The starting design was a nanobody that sat against a GAD-like domain-containing protein from Acinetobacter, using all three CDRs and a little of its framework. The structures were computational models, so every effect on binding described here is a prediction and not a measurement.

Target sequence: MRKECIEIVIEEFGEPTHVHPTTEAILDKYTNILPSIIIDIWRHEGFCQFQNGLYYIVNPDEWQDVVDVWMENTPFEQLGKFYALARNAFGCIYIYNPDTGTKLTIDTILRTISGSIKGYFTEKEREITISGLFAMISKKRVEFEIDDKPIFKKAVKKLGPLGWYEMYAFEPAFALIGDAALTMDNLVKVDARVHMLLLRDLIDQPKIWSFNIEEDLKRIGTSLAEIAEKHRP

Starting nanobody: DVQLVESGGGVVQPGGSLRLSCVASGYDSEIHTMGWYRQAPGKEREKVAHINFRGIKSYADSAKGRFTISRDESKNTVYLQMNSLRPEDTAAYYCRATYLRDDPDYWGQGTLVTVSS

Residues are numbered sequentially along each chain, without an antibody numbering scheme. CDR2 made the widest range of contacts. Its R54 formed a salt bridge with target D107, hydrogen-bonded to the backbone of target F90 and lay against target F144, while its K57 paired with target D179. Binder H50, S58 and framework K47 converged on target D148. Around target K140 and R141 lay binder E30, F53 and L100, and binder H32 hydrogen-bonded to target E145. Each mutant was compared with its parent, the best design up to that point.

The first mutation was I56->V in CDR2, where the isoleucine rested on target L110 and F144. Predicted affinity rose, and the mutant became the parent. The valine kept F144 but touched target L182 in place of L110. It is still greasy and branched, and being one carbon shorter may have let it settle more comfortably into this hydrophobic patch.

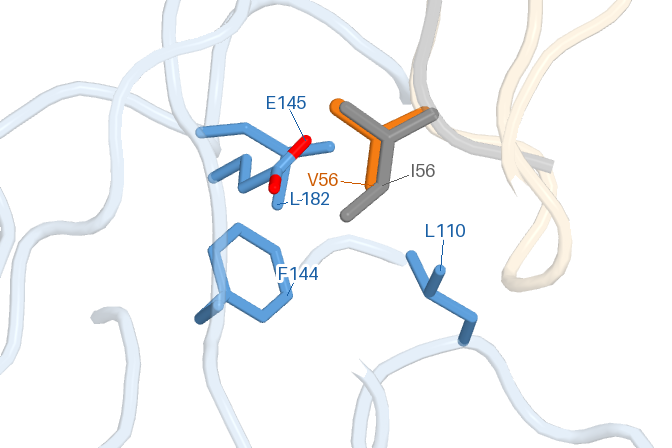
I56->V is shown with target L110, F144, E145 and L182, with the old side chain gray, the new one orange and the target's residues blue. In every panel, a dashed line is a polar contact in that particular model; only those that persist from model to model count as bonds in the text.

S58->H replaced a small CDR2 residue that, in this parent, lay against target D147. Predicted affinity was far lower, and the serine stayed. The histidine still touched D147, so the contacts alone did not account for the drop, though a ring may be hard to accommodate so close to this acidic loop.

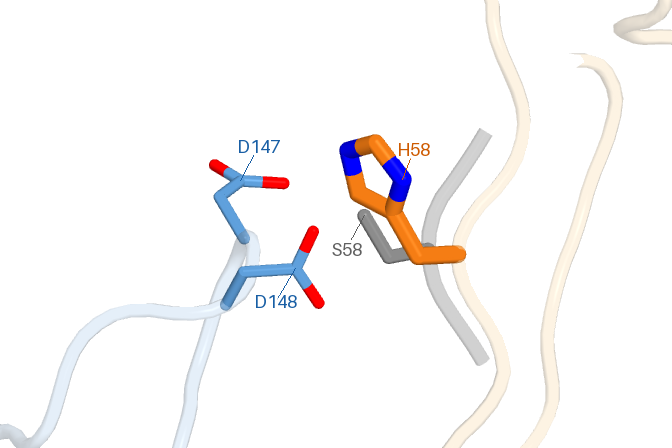
S58->H is shown beside target D147 and D148.

F53->M changed the CDR2 ring that leaned on target R141. The mutation was expected to reduce affinity and was dropped. Methionine reached the same arginine, but a flexible chain probably makes a poorer partner for the flat, charged guanidinium group than an aromatic face does.

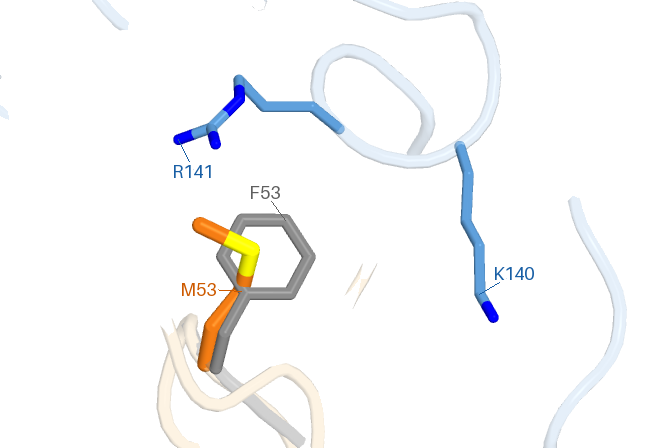
F53->M is shown with target K140 and R141.

In CDR3, L100->F altered the residue that lay across target K140 and R141. Predicted affinity was higher, so the phenylalanine was carried forward. It touched the same two residues, and binder H50 now fitted closely against target D148. A broad ring plausibly suited these long basic side chains better than leucine had, since it can both cover their aliphatic stems and interact with their charges.

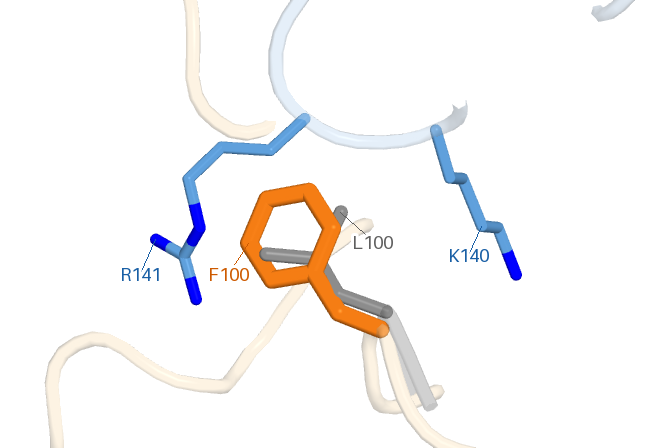
L100->F is shown with target K140 and R141.

S58->R returned to the serine, which now both touched target D147 and hydrogen-bonded to target D148. Predicted affinity fell steeply, and the parent was retained. The mutant could not be placed reliably on the target, so it offered no contacts to interpret. Arginine looks like a natural match for two aspartates, but as with histidine, its bulk may have mattered more than its chemistry.

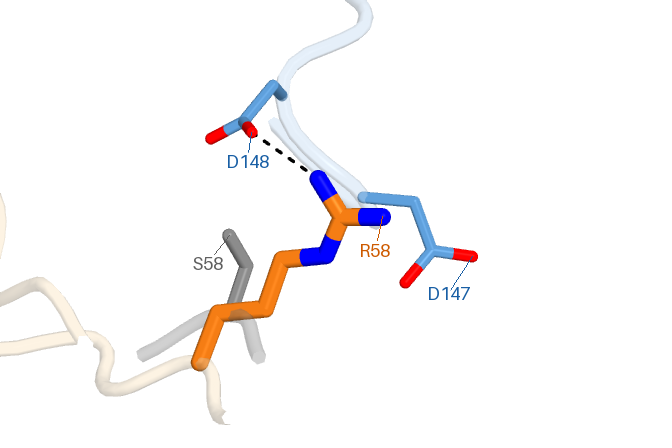
S58->R is shown near target D147 and D148.

The next mutant combined M34->F in CDR1 with N52->G in CDR2. The methionine had no consistent contact with the target, and the asparagine only grazed target E145. Together they were expected to reduce affinity greatly, and neither was kept. The binding mode was again uncertain. Position 34 usually points into a nanobody's core, and glycine can loosen a loop, so either mutation might have unsettled the binding surface, but their effects could not be separated.

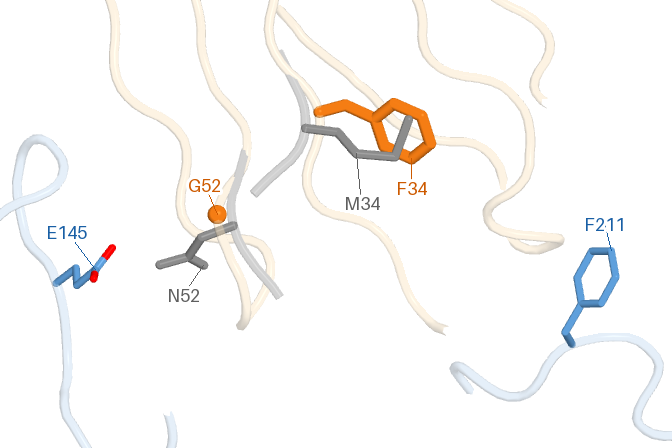
N52->G and M34->F are shown with target E145 and F211.

R101->D reversed a charge in CDR3. The arginine had touched target M136 in the starting design but had no lasting contact in this parent. Predicted affinity was essentially unchanged, and the arginine remained. The aspartate also stayed clear of the target, which probably explains why so drastic a swap mattered so little.

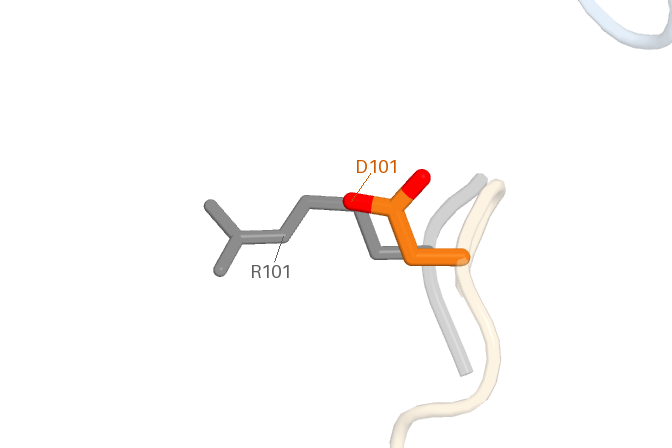
R101->D is shown with no target residue close enough to be drawn.

K57->N and F100->D were then made together. The lysine lay against target D179 and formed a salt bridge with it, while the phenylalanine covered target K140 and R141. This mutant's predicted affinity was much lower, and it was set aside. N57 still touched D179, but with a neutral hydrogen bond in place of the charge pair. D100 formed a salt bridge with R141 and let go of K140. Binder H50 and S58 also lost their close fit against target D148 and D147, respectively. With both sites altered, this mutant alone could not show which was responsible.

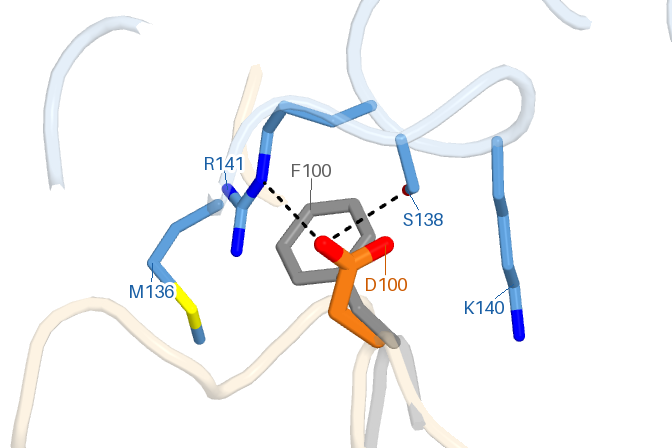
F100->D, one of the two mutations, is shown with target M136, S138, K140 and R141.

F53->S put a small polar residue in place of the ring on target R141. Predicted affinity fell, so the phenylalanine was retained. The serine left R141 and only brushed target W209. Binder H50 and S58 loosened against the acidic loop, and the backbone of binder Y99 lost a hydrogen bond to target K140. Taken with the methionine result, this suggested that the ring was valuable on R141 and might also help steady the wider interface.

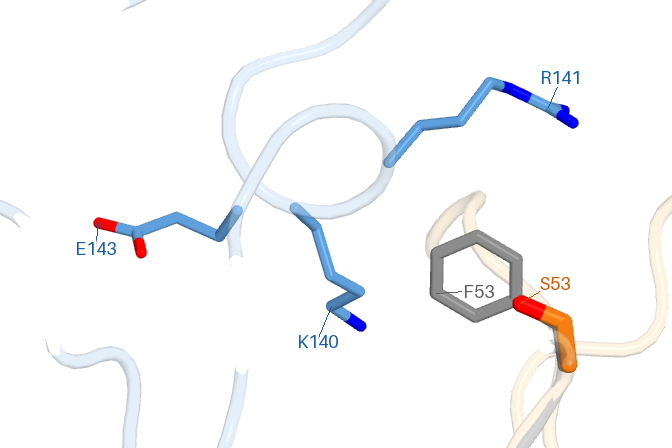
F53->S is shown with target K140, R141 and E143.

F100->D was next made by itself, again replacing the ring over target K140 and R141. Predicted affinity held about level, and the parent did not change. The aspartate lay against R141 and formed a salt bridge with it. Meanwhile binder E30 traded its own salt bridge to R141 for a backbone hydrogen bond, and binder H32 lost its bond to target E145, so gains and losses may have cancelled. The large drop in the earlier double mutant therefore pointed to K57->N, either alone or in combination with the aspartate.

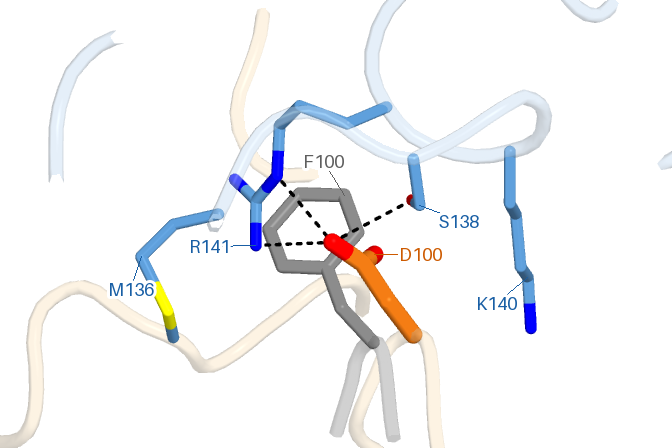
F100->D is shown as a single mutation with target M136, S138, K140 and R141.

In CDR1, H32->N replaced a histidine that rested on target K140 and hydrogen-bonded to target E145. Predicted affinity was lower, and the mutation went no further. The asparagine made only glancing contact with K140 and no bond to E145, and the backbone bond from binder Y99 to K140 disappeared too. The smaller amide apparently could not fill the space that the ring had occupied.

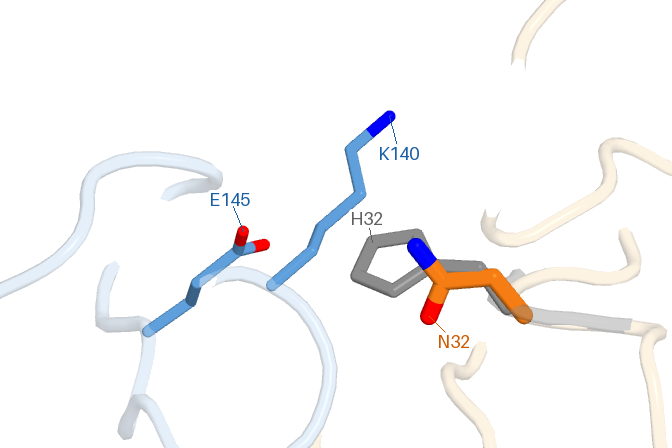
H32->N is shown with target K140 and E145.

H50->N in CDR2 was paired with P104->N in CDR3. The histidine lay against target D148 and hydrogen-bonded to it, whereas the proline had no persistent target contact. The pair was expected to enhance affinity, and this mutant became the parent. N50 preserved both interactions with D148, and N104 stayed off the target. Its neighbours, however, engaged target K140, binder D102 through a backbone hydrogen bond and binder D103 through a salt bridge. In exchange, binder H32 lost its bond to target E145, and binder K57 and S58 sat less snugly against target D179 and D147. Removing the proline may have freed CDR3 to approach K140, but neither mutation was tested alone, so the gain belongs to the pair.

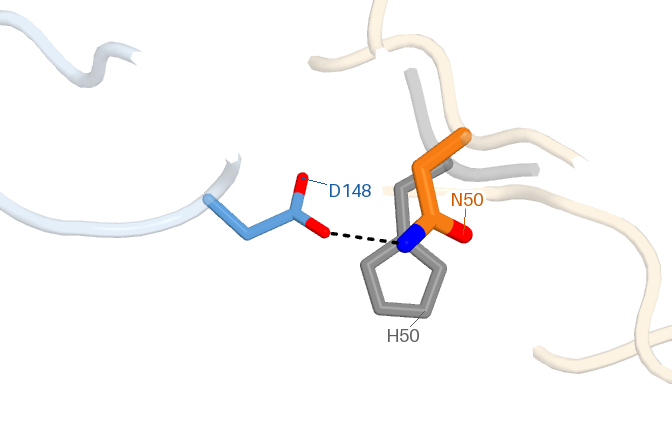
H50->N, one of the two mutations, is shown with target D148.

D103->F then replaced the aspartate in that new salt bridge with target K140. There was no appreciable change in predicted affinity, and the aspartate was kept. The phenylalanine lay against the same lysine, and binder S58 regained contact with target D147. Much as at position 100, an aromatic ring and a carboxylate seemed to be comparable ways of engaging a basic side chain.

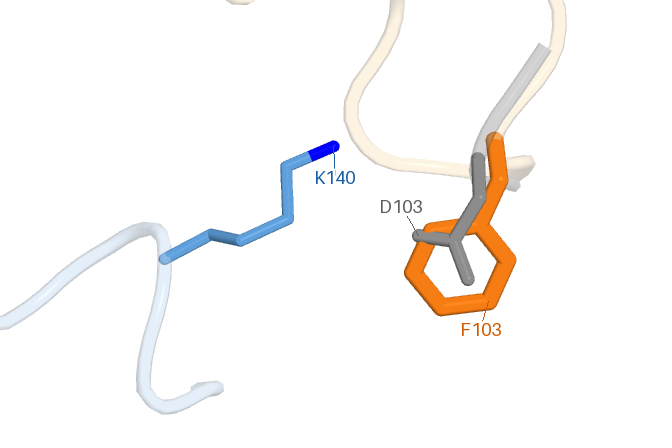
D103->F is shown with target K140.

Another mutant joined D28->W in CDR1 with S58->H. The aspartate made no regular contact with the target, and the serine hydrogen-bonded to target D148. Predicted affinity fell, and both mutations were discarded. W28 found no partner, while H58 kept the hydrogen bond and touched both D147 and D148. Binder D102, though, lost its backbone bond to target K140. The result agreed with the earlier substitutions at position 58, although the tryptophan may have contributed. Extra local contacts had not made a better design.

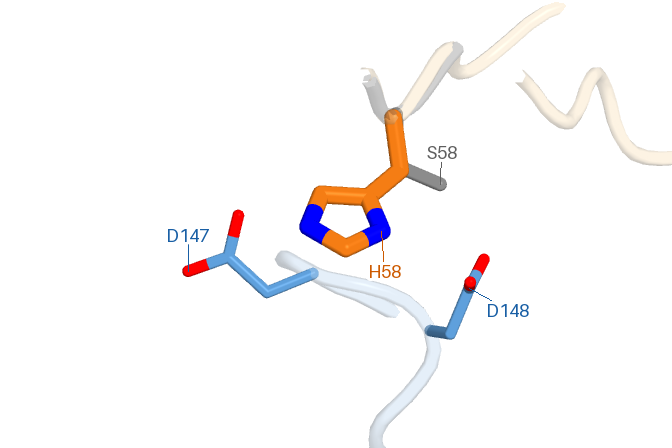
S58->H, one of the two mutations, is shown with target D147 and D148.

The best design overall carried H50->N, I56->V, L100->F and P104->N. Its predicted affinity was far higher than that of the starting nanobody, and its interface was modelled with confidence.

Final nanobody: DVQLVESGGGVVQPGGSLRLSCVASGYDSEIHTMGWYRQAPGKEREKVANINFRGVKSYADSAKGRFTISRDESKNTVYLQMNSLRPEDTAAYYCRATYFRDDNDYWGQGTLVTVSS

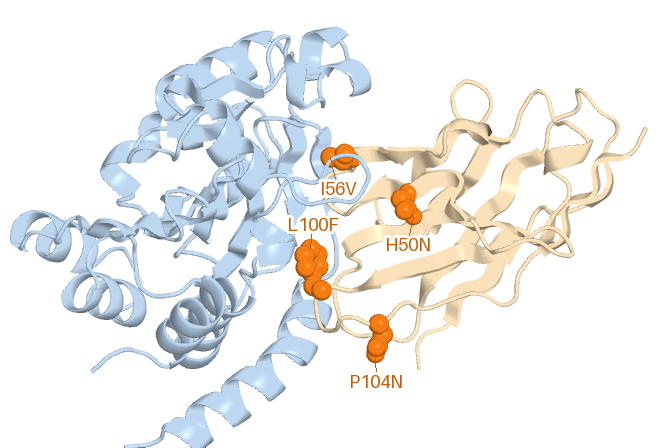
The final complex is shown with the target pale blue, the binder pale orange and the side chains that differ from the start as orange spheres.

For this target, the predictions favored a binder that met three kinds of surface. At the basic pair K140 and R141, they favored rings at binder positions 32 and 53, and phenylalanine over leucine at 100. Either an aromatic or an acidic residue served at 100 and 103, and binder E30 supplied a salt bridge to R141. At the hydrophobic patch of target F144 and L182, they favored a compact valine at binder 56.

At the target's aspartates, the favored design held D148 with binder K47, a small serine at 58 and an asparagine at 50, which arrived together with the loss of the proline at 104. Binder K57 on target D179 appeared worth preserving. So did binder R54 on target D107, although it was never mutated. The predictions argued against bulky residues at 58, giving up the rings at 32 or 53, and the combined changes at 34 and 52, while reversing the charge at 101, away from the target, offered no benefit.